The target is an integron cassette protein from bacteria.

Target sequence: MKSKKNGKNTLKVEVQNISRHGFWLFVKDKEYFLTFKQFPWFKEAKVSEIQNVQLNHEHHINWPSLDIDLELEALEKPEKYPMFYK

Starting antibody Fv, heavy (H:) then light (L:) chain, each numbered sequentially: VH: EVKLVESGGDLVKPGGSLKLSCAASGFTFSDYIMSWVRQTPDKRLEWVATINPDGDETYYPDSVKGRFTISRDNAKNTLYLQMSSLKSEDTAMYYCARNDESLPLAMEYWGQGTTVTVSS VL: DIELTQSPSSLTVTAGEKVTMSCKSSQSVKDSLYGQNALTWYQQKPGQPPKLLIYWASIRDSGVPDRFTGSGSGRDFTLTISSVQAEDLAVYYCQNSDVVPPTFGAGTKLELK

Predicted structure:
Amino acid sequence: MKSKKNGKNTLKVEVQNISRHGFWLFVKDKEYFLTFKQFPWFKEAKVSEIQNVQLNHEHHINWPSLDIDLELEALEKPEKYPMFYK
Amino acid sequence: EVKLVESGGDLVKPGGSLKLSCAASGFTFSDYIMSWVRQTPDKRLEWVATINPDGDETYYPDSVKGRFTISRDNAKNTLYLQMSSLKSEDTAMYYCARNDESLPLAMEYWGQGTTVTVSS
Amino acid sequence: DIELTQSPSSLTVTAGEKVTMSCKSSQSVKDSLYGQNALTWYQQKPGQPPKLLIYWASIRDSGVPDRFTGSGSGRDFTLTISSVQAEDLAVYYCQNSDVVPPTFGAGTKLELK
């Protein structure tokens, strides 16, 4: 995982701080905590696979090593269902 | 440990009413979507009702809409199903279920069920 | 409404055999937001309520032995038991977990001989 705060090389999407409960995902200027409980297809993945993430078209998040596709909208709809709570 | 215990199943005549209860323990009840699912005598499973965590949105199939009302009391950790205008085809084992956090239309935990029989 | 067709309706096998059963959906159950197939499998042993076995087509619930494997995509899904054990005697149901109403297949009954 590479991140530069002052940057010419600032990544548009980046995984931070993988723990046994989940990981932090930085997307443009927002941070999201993805729990393995709410996103179970990451639970058995290797660190390198989770860190290998890309953002397409400003709204499509892809993990090519895992063949996982998420729309950014899926991370921003917690209000009606508690899918993103711990 | 997640525990769901249904009660209130009984023998009722067609046109009658019945209220089922489900006592929940082992989790923060108010955080979860809850459902009722029934199993008819031919062992077919049929979704009956779903309620959101706050209790202000409810969902039903056409087969029970207008006759059944799902509700919850988050202070008592209890889910309810008020049934009215009961028909013979409502005869089933009724299960209380907690919906899955990642896949909300899936049922992660099920109770033991309570039997409703609608017969003359 | 999505119809699910399970086949076969029943199987009789010897302990240790590999078992495969099918669930076919009338429409794709691939969720556009998550890019994953919203298909669920339940196991119901005699005298017990259904129990979550597999969700998102391939994810085992906690405590489910790894001999159970869910696979498939779109409309065609398979549950496989690599080496059947005596405790696997049950009816297995698939469920559309993609859209309301969540609908169930009629089940596949597994018996041991």

Every structure and every verdict on binding below is computed, a prediction read from a modelled interface and not a measurement. Residues without a prefix belong to the target.

## Candidate 1: L:Tyr34 to Leu

The change is leucine in place of L:Tyr34, in the first light-chain loop. The tyrosine packs against Phe39, Trp41, Leu70 and Ala74. Predicted affinity for the target increases relative to the starting design, and the leucine is carried forward. It keeps only Trp41 and Leu70, so a count of neighbours does not explain the gain; a smaller, wholly nonpolar side chain may simply suit this greasy patch better.

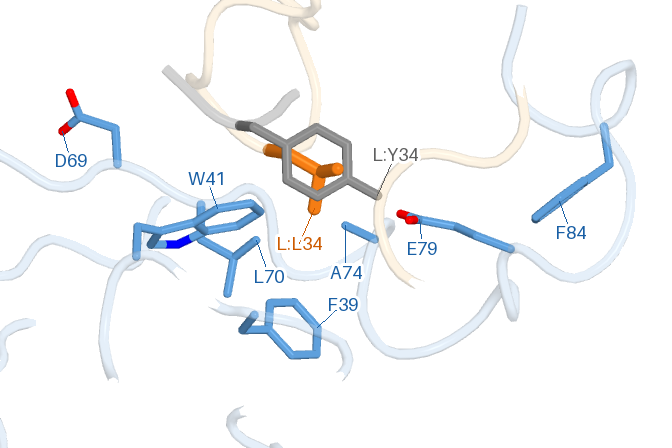
Leucine in place of L:Tyr34 (old side chain gray, new one orange, target blue), with Phe39, Trp41, Leu70 and Ala74 among the residues drawn. The close-ups each come from a single predicted structure, whose polar contacts are dashed; the text follows the consensus of the predictions, so the two can differ.

## Candidate 2: H:Ile51 to Val and H:Pro104 to Arg

Two changes come together: valine in place of H:Ile51, in the second heavy-chain loop, and arginine in place of H:Pro104, in the third. Neither old residue has a steady target contact. For the binder in complex with the target, the double variant is predicted to be affinity-reducing, and the running best stands. The arginine side chain hydrogen-bonds to the backbone of Pro82 and also packs on Tyr85. Meanwhile the salt bridge to Lys37 passes from H:Glu101 to H:Asp100, and H:Ser102 leaves Pro40. The new contacts perhaps do not repay this reshuffling, but the pair cannot be separated here.

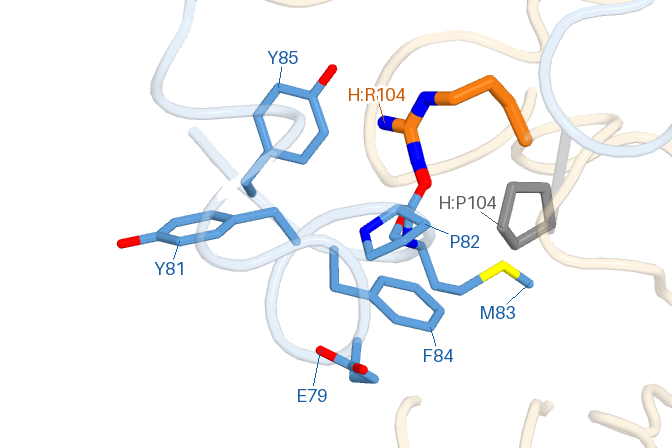
Arginine in place of H:Pro104, near Pro82 and Tyr85.

## Candidate 3: H:Ile33 to Glu and L:Asp98 to Val

Glutamate replaces H:Ile33, in the first heavy-chain loop, and valine replaces L:Asp98, in the third light-chain loop. Neither original residue makes a steady contact in the running best. The binding outlook for the pair is likely negative, and neither change is kept. The glutamate only grazes Pro82 and Phe84, the valine meets nothing, and the whole pose shifts, costing H:Tyr59 its packing on Met83 and L:Leu33 its packing on Ala74. A negative charge beside nonpolar residues is a plausible cause, though the valine's share is unknown.

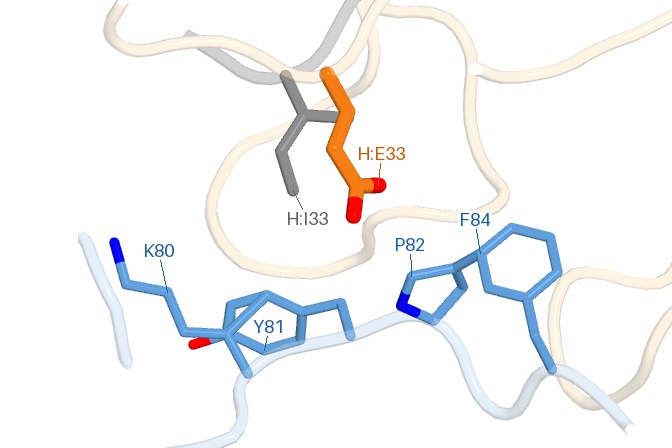
Glutamate in place of H:Ile33, near Pro82 and Phe84.

## Candidate 4: H:Ile51 to Val

Here valine in place of H:Ile51 is tried alone. The isoleucine has no steady target contact. Versus the running best, this variant is probably an equally good binder, and the running best is left unchanged. The valine also touches nothing, and the one recorded loss is a hydrogen bond from the backbone of H:Glu101 to Gln38. Exchanging one small nonpolar side chain for another, away from the target, would be expected to matter little.

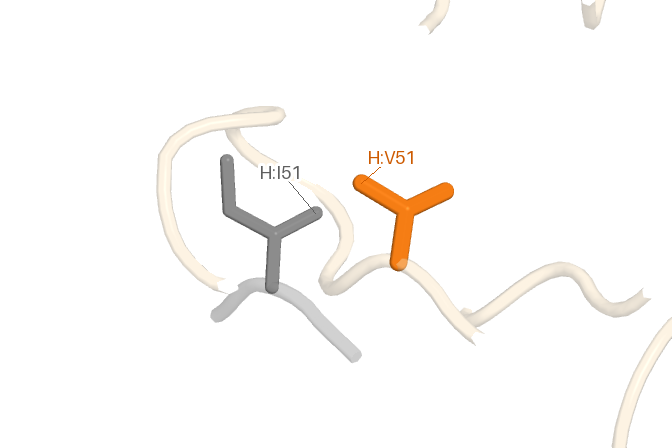
Valine in place of H:Ile51, with no target residue close enough to be drawn.

## Candidate 5: H:Pro104 to Met

Methionine takes the place of H:Pro104, which has no steady contact in the third heavy-chain loop. The change is predicted to be a loss for binding, and the proline stays. The methionine does reach Tyr81, but the H:Glu101 backbone bond to Gln38 and the packing of H:Ser102 on Pro40 both disappear. Candidate 4 loses the same hydrogen bond without a predicted penalty, so the lost packing on Pro40 may weigh more.

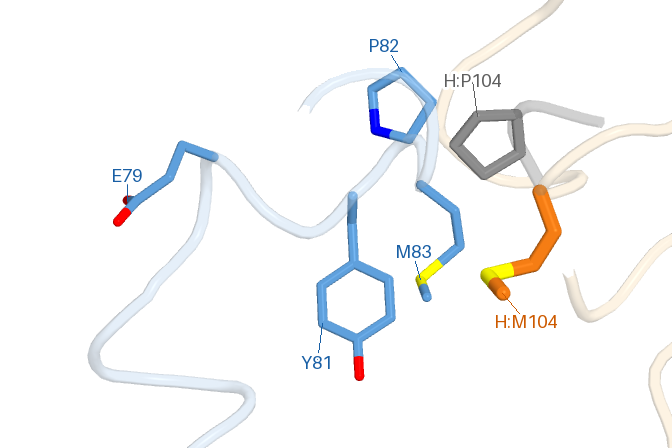
Methionine in place of H:Pro104, near Tyr81 and Pro82.

## Candidate 6: H:Pro104 to Arg, H:Leu105 to Pro and L:Ser32 to Ala

Three changes are made at once: arginine in place of H:Pro104, proline in place of H:Leu105, and alanine in place of L:Ser32. The two heavy-chain residues have no steady contact, and the serine only brushes Glu71. Predicted affinity increases against the running best, and all three changes are carried forward. The arginine packs on Pro82, the proline on Met83, and the alanine sits much as the serine did. Nearby, H:Ser102 and H:Leu103 now form backbone-to-backbone hydrogen bonds with Lys37 and Gln38. That pairing may underlie the gain, but no single change can claim it.

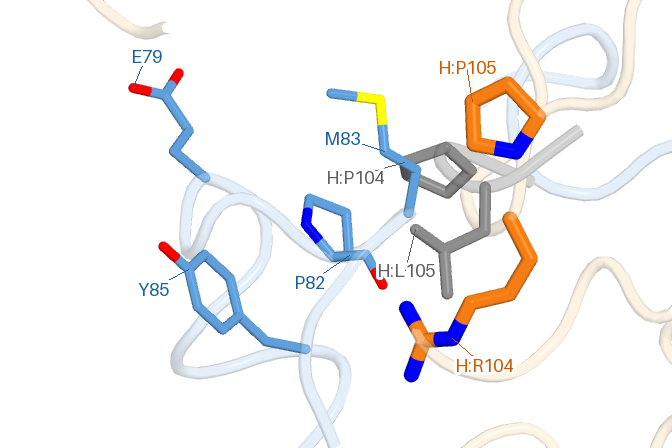
Arginine in place of H:Pro104 and proline in place of H:Leu105, near Pro82 and Met83.

## Candidate 7: L:Ser97 to Phe

Phenylalanine replaces L:Ser97, in the third light-chain loop, where the serine just grazes Met83. For the binder in complex with the target, this is predicted to be an affinity-reducing change, and the serine is retained. The new ring packs properly on Met83, and H:Leu103 gains Tyr81. However, both backbone pairings, to Lys37 and Gln38, are lost, as is the H:Ser102 contact with Pro40. The ring's bulk probably disturbs more than its own contact returns.

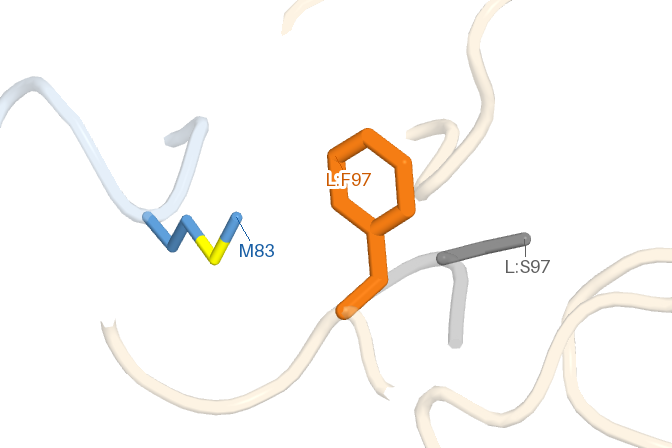
Phenylalanine in place of L:Ser97, beside Met83.

## Candidate 8: H:Arg104 to Phe

The change is phenylalanine in place of H:Arg104, whose side chain packs on Pro82. Its binding outlook is likely negative, and the arginine remains. The phenylalanine covers both Pro82 and Met83, yet H:Leu103 loses its backbone pairing with Gln38. Extra nonpolar contact at this position seems not to make up for that lost hydrogen bond.

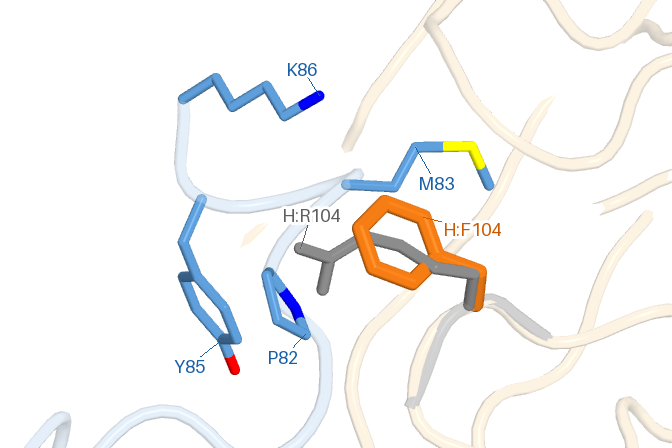
Phenylalanine in place of H:Arg104, near Pro82 and Met83.

## Candidate 9: L:Asp31 to Lys

Lysine replaces L:Asp31, in the first light-chain loop, which has no steady target contact in the running best. Versus the running best, this variant is probably a far weaker binder, and the aspartate is kept. The model cannot place the complex reliably, so there are no new contacts to interpret. Reversing the charge is the obvious suspect, but nothing in the contacts can confirm it.

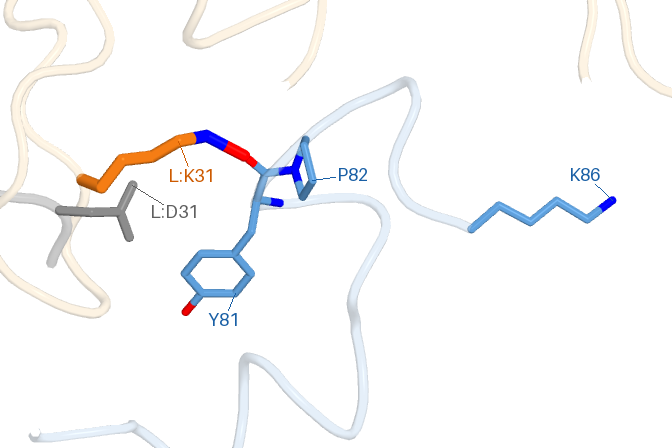
Lysine in place of L:Asp31, with Tyr81, Pro82 and Lys86 drawn.

## Candidate 10: H:Ser102 to Asn

Asparagine takes the place of H:Ser102, which pairs backbone to backbone with Lys37 and packs on Pro40. The change is a predicted loss for binding, and the serine stays. The asparagine comes only marginally near Lys37 and Gln38. H:Leu103 loses its pairing with Gln38, and in the light chain L:Leu33 and L:Leu34 lose Ala74 and Trp41. The larger side chain may be too big for this close-fitting stretch.

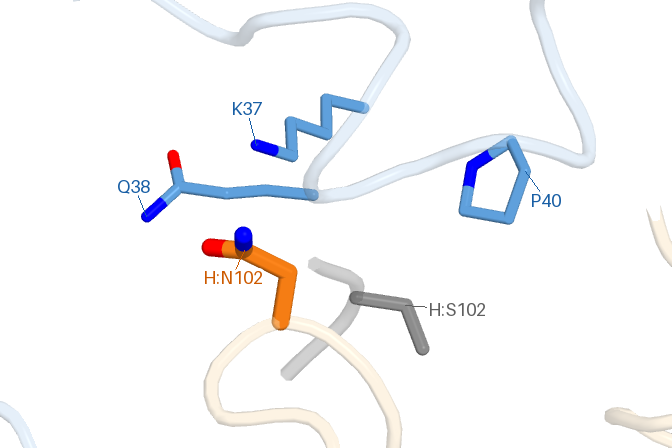
Asparagine in place of H:Ser102, near Lys37, Gln38 and Pro40.

## Candidate 11: H:Tyr59 to Phe and L:Leu34 to Tyr

Phenylalanine replaces H:Tyr59, in the second heavy-chain loop, which packs on Phe84 and Tyr85. Tyrosine replaces L:Leu34, which packs on Trp41. Predicted affinity decreases against the running best, and both changes are dropped. The phenylalanine touches nothing steadily, while the tyrosine recovers Phe39, Trp41, Leu70 and Ala74. The pose shifts, and the backbone pairings to Lys37 and Gln38 are broken. The result agrees with the leucine preference seen in candidate 1, but the two changes cannot be told apart.

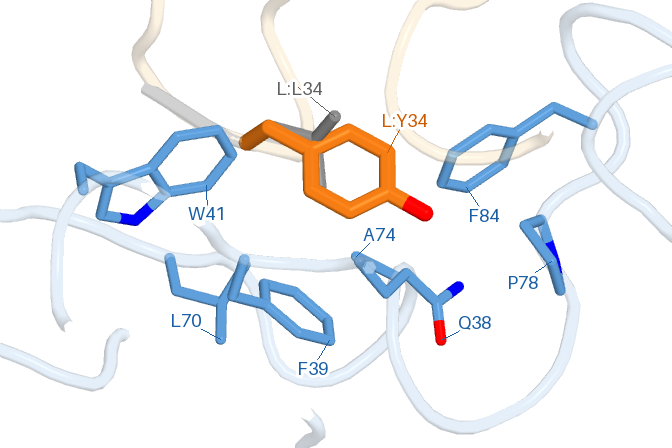
Tyrosine in place of L:Leu34, near Phe39, Trp41, Leu70 and Ala74.

## Candidate 12: L:Leu33 to Ser

Serine replaces L:Leu33, which pairs backbone to backbone with Glu71 and packs on Glu71, Glu73 and Ala74. For the binder in complex with the target, the variant is predicted to be affinity-reducing, and the leucine is kept. The backbone hydrogen bond survives, but all the side-chain packing goes. The small, polar serine probably lacks the nonpolar bulk that leucine supplies.

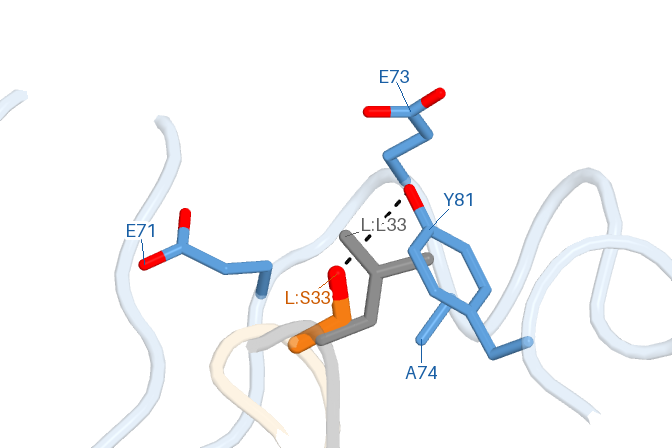
Serine in place of L:Leu33, near Glu71, Glu73 and Ala74.

## Candidate 13: L:Gln36 to Ile

Isoleucine is placed at L:Gln36, whose side chain packs on Trp41. The binding outlook is likely strongly negative, and the glutamine remains. Again the predicted complex is too uncertain to yield contacts. Losing the polar amide may be what hurts, though this is only a guess from the chemistry.

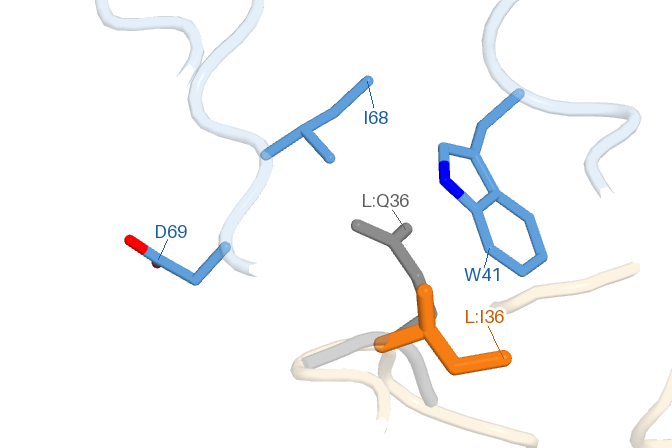
Isoleucine in place of L:Gln36, near Trp41.

## Candidate 14: H:Leu103 to Phe and L:Pro102 to Tyr

Phenylalanine replaces H:Leu103, which pairs with the backbone of Gln38 and packs on Gln38 and Phe39. Tyrosine replaces L:Pro102, which packs on Phe84. Versus the running best, the double variant is probably a far weaker binder, and neither change is kept. The phenylalanine retains only packing on Gln38, the tyrosine touches nothing steadily, and H:Ser102 also loses its pairing with Lys37. Two larger rings may be hard to accommodate, but the damage cannot be divided between them.

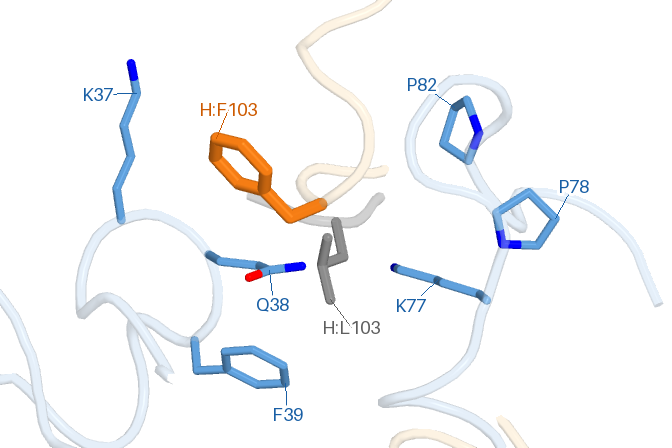
Phenylalanine in place of H:Leu103, near Lys37, Gln38 and Phe39.

## Candidate 15: H:Tyr59 to Asn

Asparagine replaces H:Tyr59, which packs on Phe84 and Tyr85. The change is a predicted gain for binding and is carried forward. The asparagine gives up that packing, and its side chain hydrogen-bonds to the backbone of Met83 instead. A compact polar side chain apparently serves better here than a large aromatic one.

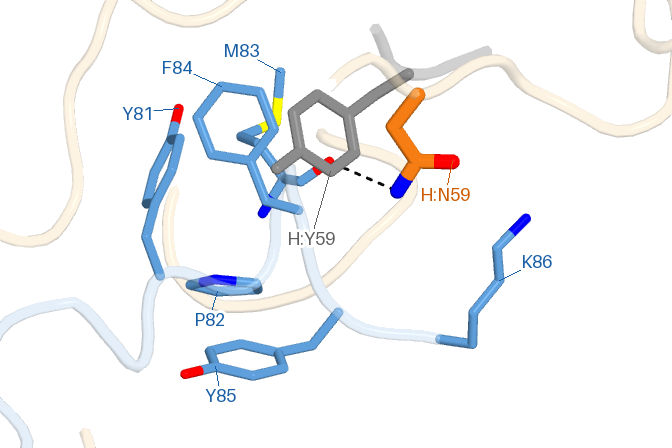
Asparagine in place of H:Tyr59, near Met83, Phe84 and Tyr85.

## Candidate 16: H:Pro105 to Leu

Leucine returns in place of H:Pro105, which has no steady contact in the running best. Predicted affinity decreases sharply, and the proline stays. The leucine barely meets Met83 and the pose shifts. The light chain gains contacts with Tyr85, but H:Glu101 loses its salt bridge to Lys37 and H:Ser102 leaves Pro40. Losing that charge pairing is a likely contributor.

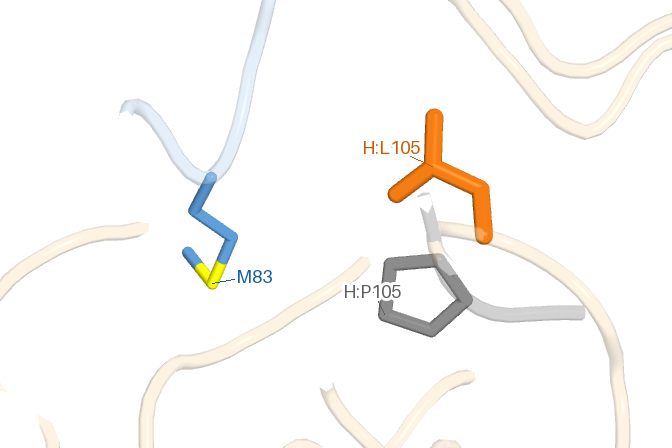
Leucine in place of H:Pro105, the old binder laid onto the new pose, near Met83.

## Candidate 17: H:Ile51 to Val and L:Asp98 to Leu

Valine replaces H:Ile51, which only skims Phe84, and leucine replaces L:Asp98, which has no steady contact. For the binder in complex with the target, the pair is predicted to be affinity-enhancing, and both changes are carried forward. Neither new residue touches the target steadily. Elsewhere, H:Ile33 gains Met83, H:Leu103 gains Tyr81, and L:Asp31 forms a hydrogen bond with Tyr81, while L:Val100 and L:Pro102 leave Met83. The effect therefore looks indirect, and the contacts do not show how it arises.

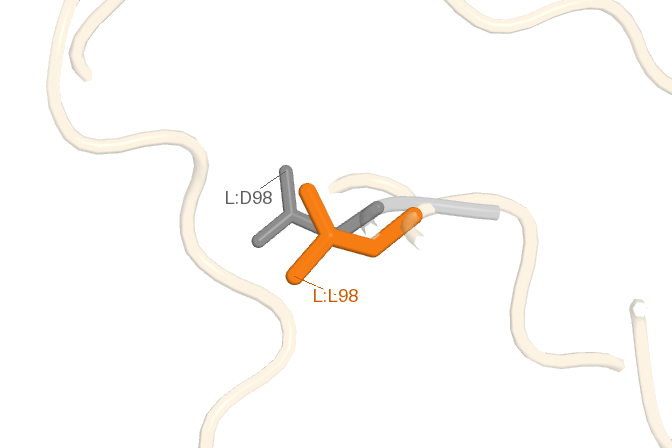
Leucine in place of L:Asp98, with no target residue close enough to be drawn.

## The resulting design and what the target favors

The last candidate is the overall best, and is predicted to bind far better than the starting design.

Final antibody Fv, heavy then light chain: VH: EVKLVESGGDLVKPGGSLKLSCAASGFTFSDYIMSWVRQTPDKRLEWVATVNPDGDETNYPDSVKGRFTISRDNAKNTLYLQMSSLKSEDTAMYYCARNDESLRPAMEYWGQGTTVTVSS VL: DIELTQSPSSLTVTAGEKVTMSCKSSQSVKDALLGQNALTWYQQKPGQPPKLLIYWASIRDSGVPDRFTGSGSGRDFTLTISSVQAEDLAVYYCQNSLVVPPTFGAGTKLELK

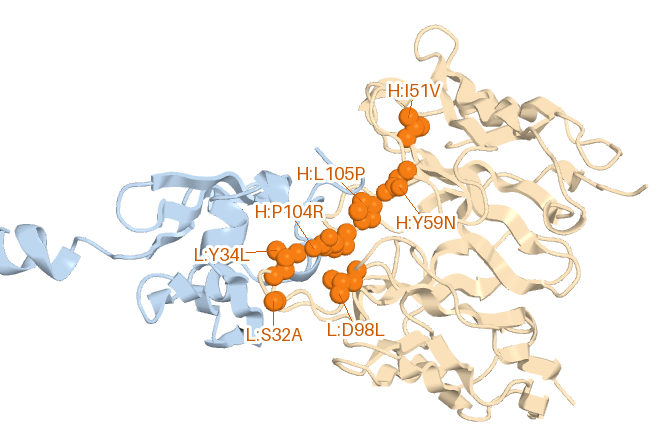
The whole final complex, target pale blue and binder pale orange, with side chains that differ from the start shown as orange spheres.

The predictions favor a binder that holds the Lys37 to Pro40 stretch with its third heavy-chain loop. H:Glu101 supplies a negative charge for Lys37, a small H:Ser102 and a leucine at H:103 pair with the target backbone, and proline at H:105 is preferred to leucine once arginine is at H:104. At H:104 itself, arginine is favored over phenylalanine in that setting.

In the first light-chain loop, the predictions favor leucine at L:33 for packing near Glu71 to Ala74, leucine at L:34 against Trp41, glutamine at L:36, and aspartate, not lysine, at L:31. Around Met83 to Tyr85, a compact polar asparagine at H:59 is favored over tyrosine. Nonpolar H:Ile33 packs there in the final model, and the glutamate tried in its place fared worse, though alongside another change.

What to avoid, on these predictions, is added bulk that breaks the backbone pairing, as with phenylalanine at L:97 or asparagine at H:102. New contacts alone are a poor guide, since several losing changes gained them. The benefits of L:Ala32 and L:Leu98 remain unproven even in the model, because each came only in company.